# Mutating an antibody against a ParE toxin

A tyrosine stood at the middle of the binding site, in an aromatic stretch of helix, with two heavy-chain loops of the starting antibody resting against it. It belonged to the target, a Bacteroidota ParE toxin from the type II toxin-antitoxin system parDE. The binder was an antibody Fv. All structures and outcomes here came from a structural model, so they are plausible predictions that no measurement has verified.

Target sequence: MEEESSYVVDITPEGETYYYDLLKYLYSTHSEESADRKSDEILDMALSLDKMPNRGSDEDKLAFLGVGHKYLLYEVTTRKTIKIIYFIDNSAKMVYVTDFFPTEMDDSRIEERNQ

Starting heavy and light variable domains: VH: QVQLQESGPGLVKPSETLSLTCTVSGGSLTSGRYSWGWIRQPPGKGLEWIGSILNGKLTLYNPSLKSRVTISVDTSKNQFSLKMNSMTAADTAVYYCARLELLFGDKPGERSEAYFDYWGQGTLVTVSS VL: QSALTQPPSVSGAPGQRVAISCTGSSANSGALGPVHWYQQLPRTAPKLLIYGNDERASGVPDRFSGSQSGTSASLVITGLQPEDEADYFCQSLDSSLRAYVFGTGTKVTVL

This is the structural model for those sequences.
């Protein structure tokens, strides 16, 4: 239970790259209006980690790093979801968003993308 | 047709903060397809990208300026703004706002390439006491 | 901040062909991503001419063309006209700086 619920959310350079890859997917497979809405909702979900960031699920594929990576899920369609992968630096009151990972990809790619 | 127009003071004193606003007509600041940015050009010199904002939320800044720059959006007025702290004579330039269109190419893993497809007319900002 | 290098000036008589080079820094192996080109007429804002190496923006005449060879890009103007007298800038993403960078600029003079 967090009483001090204000964190600064920072999307890392790698996270930005993966968000742009997600934009390519959305604008190539959805109408402009749908892609605008979904891209905004995904970014809002990532930025919402300024509050209650411990609510995400543990990302087991990155547990070996010892950092405590977590994720939120965003449903793009009934068949495609995105893991918004992040970690928390409680001493600095920072949340670092590192990935926007399509869950239909091989989970081993999570380790590659988050070295 | 998208149109952009800069507004703000033409004269700023040294060490003060520059504040410029770009009003956008004929387009939306909340599309993830476009970023909205600031570029400057010292008299008789080349162009320097200052920074941009995607989707009203994700900011990117030129690393050489990042410590002094803030870009923000007011969606209710369809405006985006530049604040630049600690102005010096070296910051005297014409300041442009522009739309960046994202180039979605075939190459995986690269940051989205962008190009500046619509520009404002520019506003001269002079830093002088 | 590393810039894309362009010749400071080129010139040609009306009807001639001129070419403007845009070369990446040798510190970054010189490899280029997509290159875009802008025309800036005197006392005006830059205007997009070419994007994605070789795509003409709407309303840009056929006599403007672009190309890229991996380490260098080129803007070619054929059938040079007096109204082409302007400054020309290339632009790309510098992936190591994570910054959009403009070339040093080339003044085209029509003789």
């Amino acid at each position: 239970m967090e009483e001090e619920s204000s964190y600064v959310v920072d999307i890392t350079p790698e996270g930005e790259t993966y968000y742009y890859d997600l934009l390519k997917y959305l604008y190539s497979t959805h109408s402009e209006e749908s892609a605008d809405r979904k891209s905004d909702e995904i970014l809002d979900m990532a930025l919402s980690l300024d509050k209650m960031p411990n609510r995400g699920s543990d990302e087991d594929k990155l547990a070996f790093l010892g950092v405590g990576h977590k994720y939120l899920l965003y449903e793009v369609t009934t068949r495609k979801t995105i893991k918004i992968i992040y970690f928390i630096d409680n001493s600095a009151k920072m949340v670092y968003v590192t990935d926007f990972f399509p869950t239909e990809m091989d989970d081993s790619r999570i380790e590659e993308r988050n070295q | 047709q998208v149109q952009l127009q800069e507004s703000g003071p033409g004269l700023v004193k040294p060490s003060e903060t520059l504040s410029l606003t770009c009003t956008v007509s004929g387009g939306s600041l909340t599309s993830g397809r476009y970023s909205w940015g600031w570029i400057r050009q010292p008299p008789g010199k080349g162009l320097e990208w200052i920074g941009s904002i995607l989707n009203g939320k994700l900011t990117l800044y030129n690393p050489s300026l990042k410590s002094r720059v803030t870009i923000s959006v007011d969606t209710s007025k369809n405006q985006f703004s530049l604040k630049m702290n600690s102005m010096t004579a070296a910051d005297t330039a014409v300041y442009y706002c522009a739309r960046l269109e994202l180039l979605f190419g075939d190459k995986p893993g690269e940051r989205s390439e962008a190009y500046f497809d619509y520009w404002g007319q520019g506003t001269l900002v002079t830093v002088s006491s | 901040q590393s810039a894309l290098t362009q010749p400071p000036s080129v010139s040609g008589a009306p009807g001639q062909r001129v070419a403007i080079s845009c070369t990446g820094s040798s510190a970054n192996s010189g490899a280029l991503g997509p290159v875009h080109w802008y025309q800036q007429l005197p006392r005006t804002a830059p205007k997009l001419l070419i994007y994605g190496n070789d795509e003409r923006a709407s309303g840009v005449p056929d006599r403007f063309s672009g190309s890229q060879s991996g380490t260098s890009a080129s803007l070619v103007i054929t059938g040079l006209q007096p109204e082409d007298e302007a400054d020309y800038f290339c632009q790309s993403l510098d992936s190591s700086l994570r910054a959009y960078v403009f070339g040093t600029g080339t003044k085209v003079t029509v003789l």

Numbering runs sequentially along each chain, without an antibody numbering scheme. The central tyrosine was target Y20, on a mostly helical surface that also offered Y19, L23, K24 and Y27, the acidic D36, D40 and D44, and the nonpolar L43 and L47. Each mutant was built from, and compared with, the best design up to that point, called the parent.

## 1. Heavy-chain R33L

It seemed from the model that heavy-chain R33L raised affinity for the target. In CDR-H1, the arginine had rested against target Y27 and shared a backbone hydrogen bond with it. Leucine lost that bond but stayed against the ring and also reached target E32. A compact nonpolar side chain may have fitted this spot better than a long, flexible, charged one. The mutant became the parent.

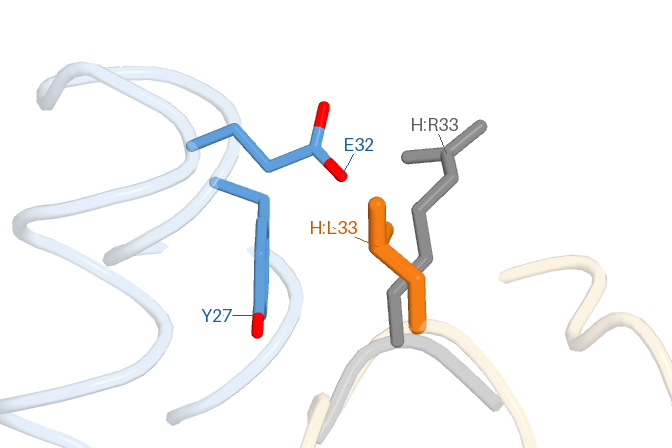
Heavy-chain R33L beside target Y27 and E32, with the old side chain in gray, the new one in orange and target residues in blue. Throughout, dashed lines are the polar contacts of just the one model drawn; only those that persist from model to model count as bonds in the text.

## 2. Heavy-chain T30I+S35Q

Heavy-chain T30I+S35Q tightened the binder's predicted hold on the target. Neither original CDR-H1 residue had made a steady contact. Isoleucine now lay against target D40 and the longer glutamine hydrogen-bonded to target Y20, although heavy-chain L58 lost touch with target Y19. Both larger side chains plausibly filled unused space, but their contributions could not be separated. Both were carried forward.

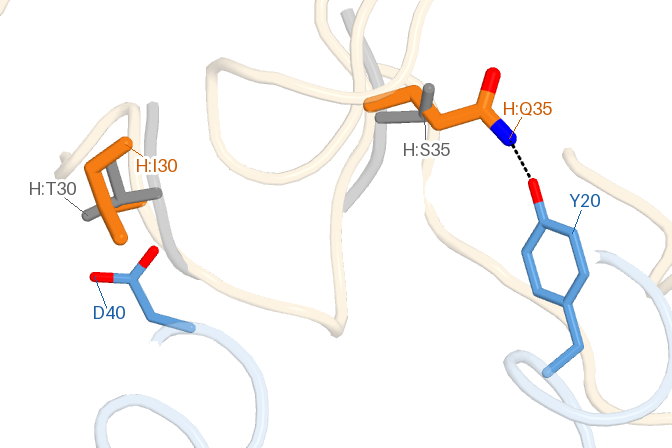
Heavy-chain T30I+S35Q with target Y20 and D40.

## 3. Heavy-chain G105A

The next mutation was heavy-chain G105A, and the computed outcome was an improvement in binding. This CDR-H3 position kept its backbone hydrogen bond to target K24. Elsewhere, heavy-chain F104 gained contact with target Y20, and heavy-chain L58 returned to target Y19. Alanine permits fewer backbone shapes than glycine, so it may have steadied the loop in a useful position. The mutation was kept.

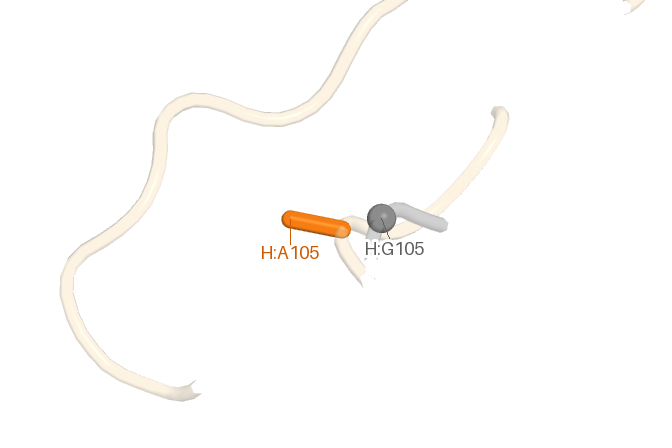
Heavy-chain G105A, with no target residue near enough to be drawn.

## 4. Heavy-chain F104T+G109I

Against the target, the heavy-chain F104T+G109I mutant was predicted to perform worse than the parent. The CDR-H3 phenylalanine had covered target Y20, L23 and K24, whereas threonine made no lasting contact. Isoleucine at 109 touched target K24, but the glycine's backbone hydrogen bond to target D21 disappeared, as did that between heavy-chain D106 and target K24. Removing the ring or crowding the glycine position could each have hurt. Neither mutation was retained.

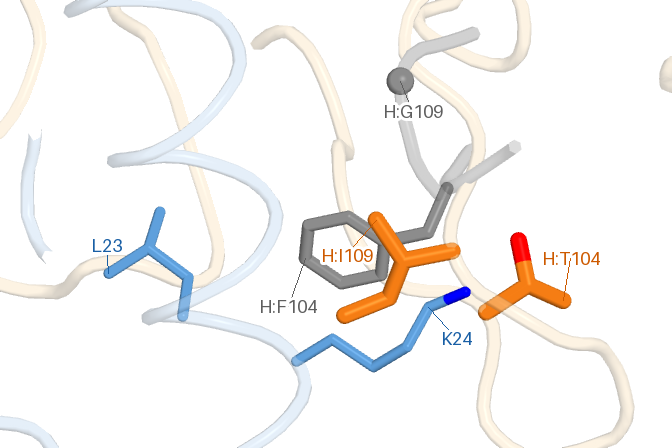
Heavy-chain F104T+G109I with target L23 and K24, the parent superimposed on the new pose.

## 5. Heavy-chain F104E

Heavy-chain F104E, compared with the parent, was predicted to reduce affinity sharply. Glutamate formed a salt bridge with target K24 but gave up the ring's packing against Y20, L23 and K24. Heavy-chain A105 and D106 lost their backbone hydrogen bonds to that lysine, and heavy-chain L58 left target Y19. Further along CDR-H3, G109 and E110 gained backbone hydrogen bonds to target T17, and R111 paired with target E16.

These new polar contacts did not compensate. The stem of a lysine is hydrocarbon, and covering it together with the neighboring leucine and tyrosine probably mattered more than matching its charge, a reading that also fitted the threonine mutant. The phenylalanine stayed.

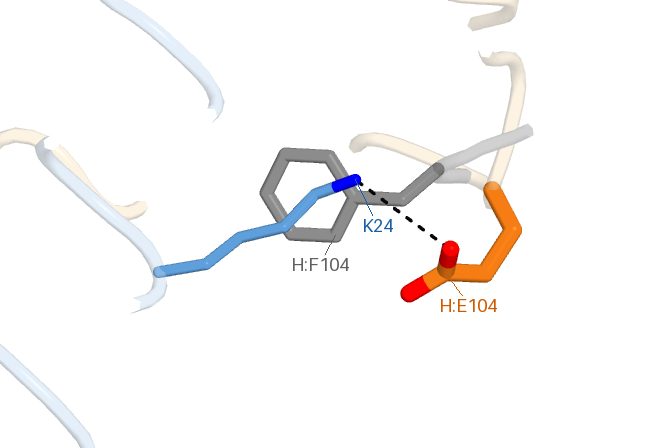
Heavy-chain F104E with target K24, the parent superimposed on the new pose.

## 6. Heavy-chain L33P

The heavy-chain L33P mutant was expected to bind less avidly than the parent. Proline still touched target Y27 but no longer reached E32. Next door, heavy-chain G32 exchanged its backbone hydrogen bond to target Y27 for one to D36, while heavy-chain I30 left target D40 and heavy-chain L58 left target Y19. Proline's constrained backbone may have reshaped CDR-H1, and the mutation was dropped.

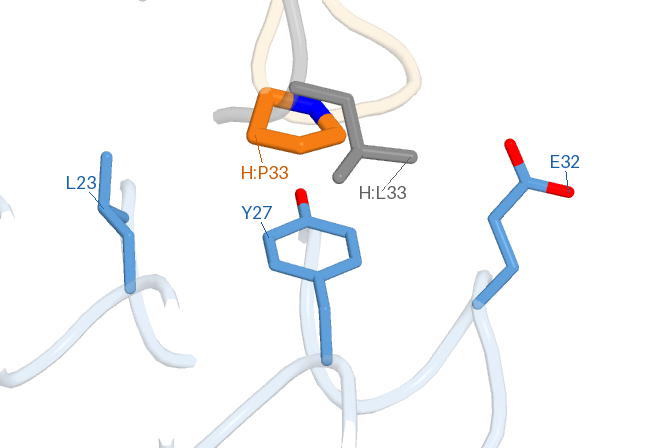
Heavy-chain L33P with target L23, Y27 and E32.

## 7. Heavy-chain G32Y

Heavy-chain G32Y appeared to lower the modelled affinity. Glycine had offered only its backbone hydrogen bond to target Y27. Tyrosine instead spread across target Y19, L23, Y27, S39, D40 and L43 and hydrogen-bonded to D40, as heavy-chain N55 now did too.

Yet the glycine's bond was gone, along with the contacts of heavy-chain I30, S31 and L54 with target D40, D36 and Y19, respectively. The bulky ring probably won its place by displacing well-seated neighbors. The parent kept its glycine.

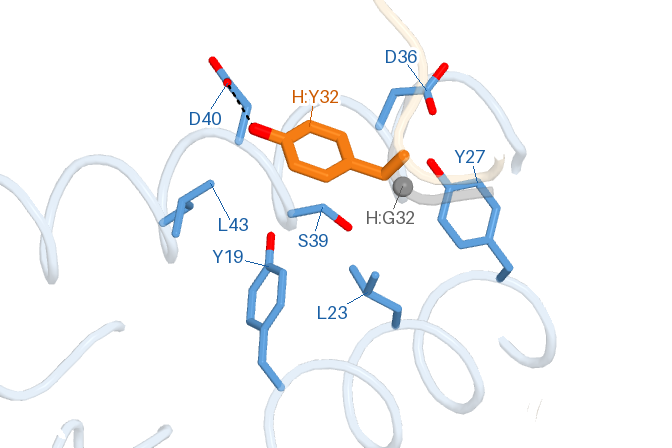
Heavy-chain G32Y among target Y19, L23, Y27, D36, S39, D40 and L43.

## 8. Heavy-chain L33H

Heavy-chain L33H left the predicted hold on the target looser than the parent's. Histidine lay against target Y27 but missed E32, and a new hydrogen bond from light-chain R98 to the backbone of target P13 did not offset the change. Of arginine, proline, histidine and leucine, only leucine touched both Y27 and E32, which may explain its advantage. It remained in place.

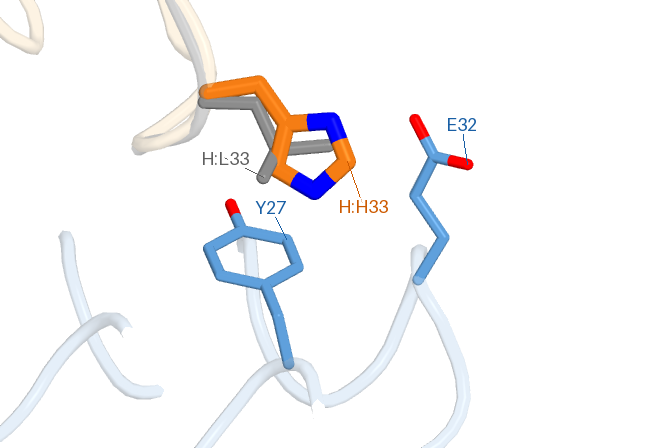
Heavy-chain L33H with target Y27 and E32.

## 9. Heavy-chain S112T

The binder next received heavy-chain S112T, with essentially no change in computed binding. Both serine and threonine at this CDR-H3 position sat against target Y20, although heavy-chain F104 lost its own contact with that ring in the mutant. The extra methyl group was apparently tolerated without adding anything, and the parent was unchanged.

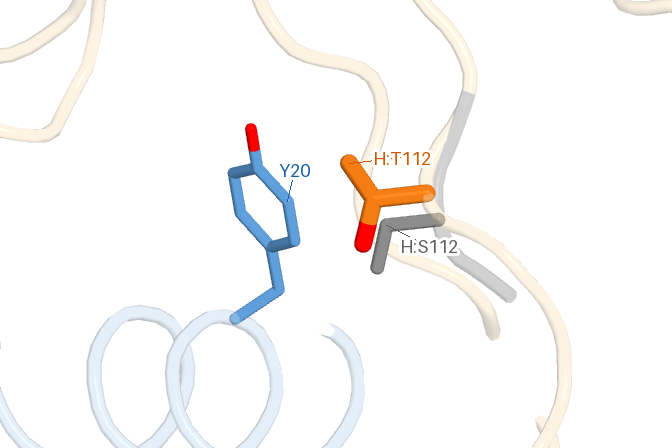
Heavy-chain S112T against target Y20.

## 10. Heavy-chain F116I

The heavy-chain F116I mutant was predicted to perform better against the target than the parent did. Neither side chain at this position near the end of CDR-H3 touched the target steadily, so direct contacts did not explain the result. In CDR-H2, however, heavy-chain N55 gained a hydrogen bond to target S39 and contact with L43. A small adjustment within the antibody may have changed how its loops were presented. This mutant became the parent.

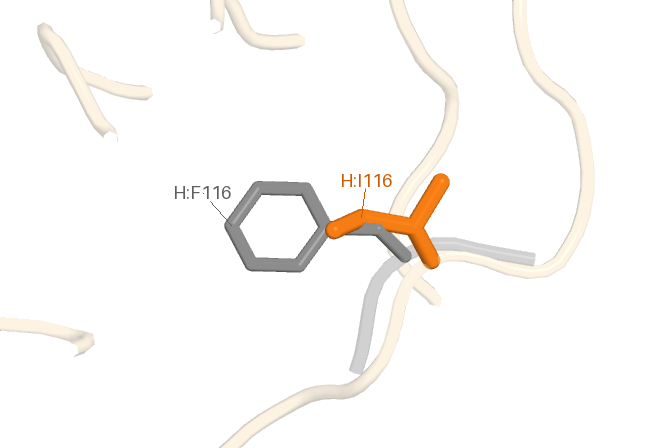
Heavy-chain F116I, with no target residue close enough to be shown.

## 11. Heavy-chain L60N

Relative to the parent, heavy-chain L60N was predicted to roughly preserve affinity. The CDR-H2 leucine had only grazed target E16, and asparagine made no steady contact. Heavy-chain L58 also slipped away from target I11 without evident cost. Position 60 was probably too peripheral to matter much, and the mutation was not adopted.

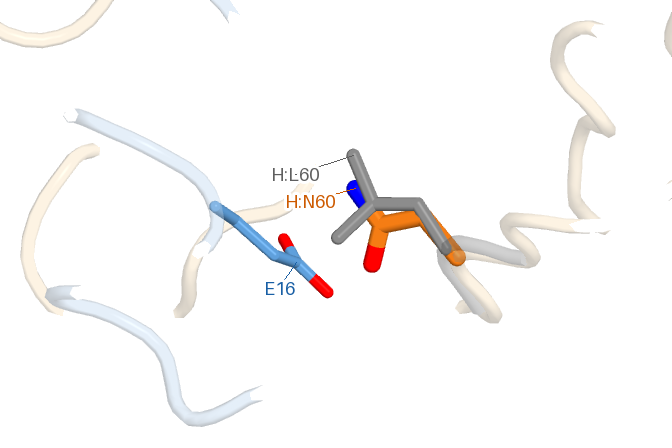
Heavy-chain L60N near target E16.

## 12. Heavy-chain S112T + light-chain S29G

The mutant combining heavy-chain S112T with light-chain S29G was expected to bind about as well as the parent. Threonine again took serine's place against target Y20, while position 29 in CDR-L1 had no steady target contact in either form. Heavy-chain D106 traded its backbone hydrogen bond to target K24 for a salt bridge, heavy-chain G109 lost its bond to target D21, and heavy-chain L58 left target I11. These shifts seemed minor or offsetting, and neither mutation was kept.

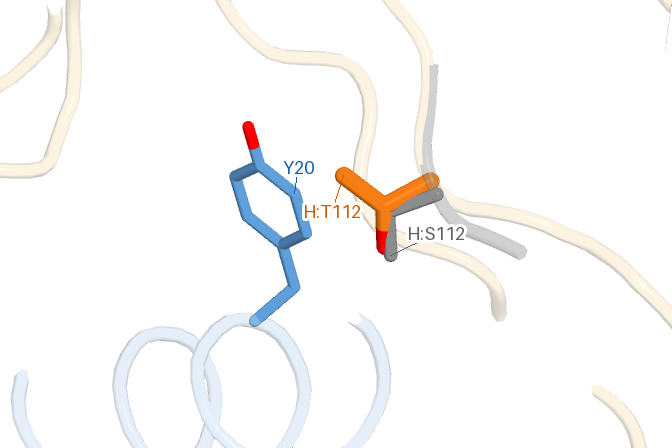
Heavy-chain S112T with target Y20.

## 13. Heavy-chain N55T+K57H

Heavy-chain N55T+K57H seemed to leave the predicted affinity lower. In CDR-H2, asparagine had hydrogen-bonded to target Y19 and S39 and rested against L43, whereas threonine only brushed this area. Lysine had formed salt bridges with target D40 and D44, its stem lying along L43 and L47. Histidine kept those leucine contacts but offered the aspartates only hydrogen bonds. Heavy-chain L58 also lost target Y19.

Histidine is mostly uncharged at neutral pH and threonine has less reach than asparagine, so either could have caused the decline. Both were discarded.

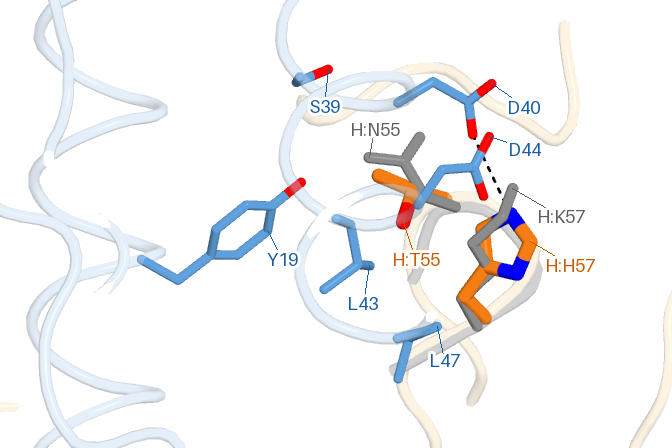
Heavy-chain N55T+K57H with target Y19, S39, D40, L43, D44 and L47.

## 14. Heavy-chain L58A

Heavy-chain L58A made the modelled hold on the target far looser than the parent's. This CDR-H2 leucine had nestled against target I11, E16 and Y19. Alanine reached none of them and merely skimmed target L43, with which heavy-chain N55 also lost contact. Earlier mutants had tolerated losing the I11 or Y19 contact alone, but truncating the side chain probably left the whole patch uncovered. The leucine was retained.

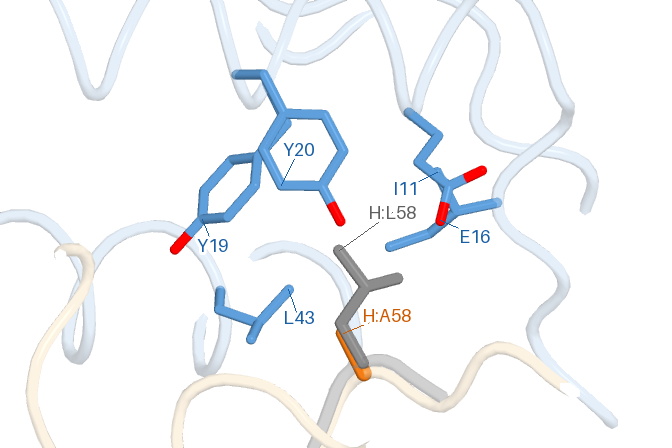
Heavy-chain L58A with target I11, E16, Y19, Y20 and L43.

## What the target wanted from a binder

The best design was mutant 10, carrying heavy-chain T30I+R33L+S35Q+G105A+F116I. It was predicted to bind far better than the starting antibody, with a confidently modelled interface.

Final sequences: VH: QVQLQESGPGLVKPSETLSLTCTVSGGSLISGLYQWGWIRQPPGKGLEWIGSILNGKLTLYNPSLKSRVTISVDTSKNQFSLKMNSMTAADTAVYYCARLELLFADKPGERSEAYIDYWGQGTLVTVSS VL: QSALTQPPSVSGAPGQRVAISCTGSSANSGALGPVHWYQQLPRTAPKLLIYGNDERASGVPDRFSGSQSGTSASLVITGLQPEDEADYFCQSLDSSLRAYVFGTGTKVTVL

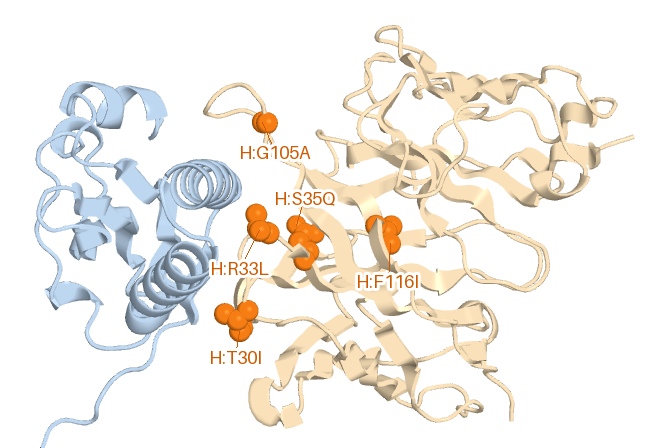
The final complex, with the target in pale blue, the binder in pale orange and side chains that differ from the start as orange spheres.

The predictions favored an interface carried by the heavy chain, with light-chain R98 adding contacts to target P13 and E16. The clearest preferences were for large nonpolar side chains: heavy-chain F104 over target L23 and K24, and heavy-chain L58 against target I11, E16 and Y19. Leucine was also the best residue tried at heavy-chain 33, beside target Y27 and E32.

Around these, the favored design placed the positive heavy-chain K57 against target D40 and D44, the amides of heavy-chain N55 and Q35 near target Y19, S39 and Y20, and heavy-chain I30 against target D40, although these positions were only tested in pairs. Alanine at heavy-chain 105 and isoleucine at 116 seemed to help indirectly, while 60 and 112 tolerated the substitutions tried.

The predictions argued against shrinking heavy-chain L58, exchanging the heavy-chain F104 ring for a charge, replacing heavy-chain G32 with a bulky ring, or putting proline or histidine at heavy-chain 33. New contacts were a poor bargain when they cost the nonpolar cover or the close fit already in place.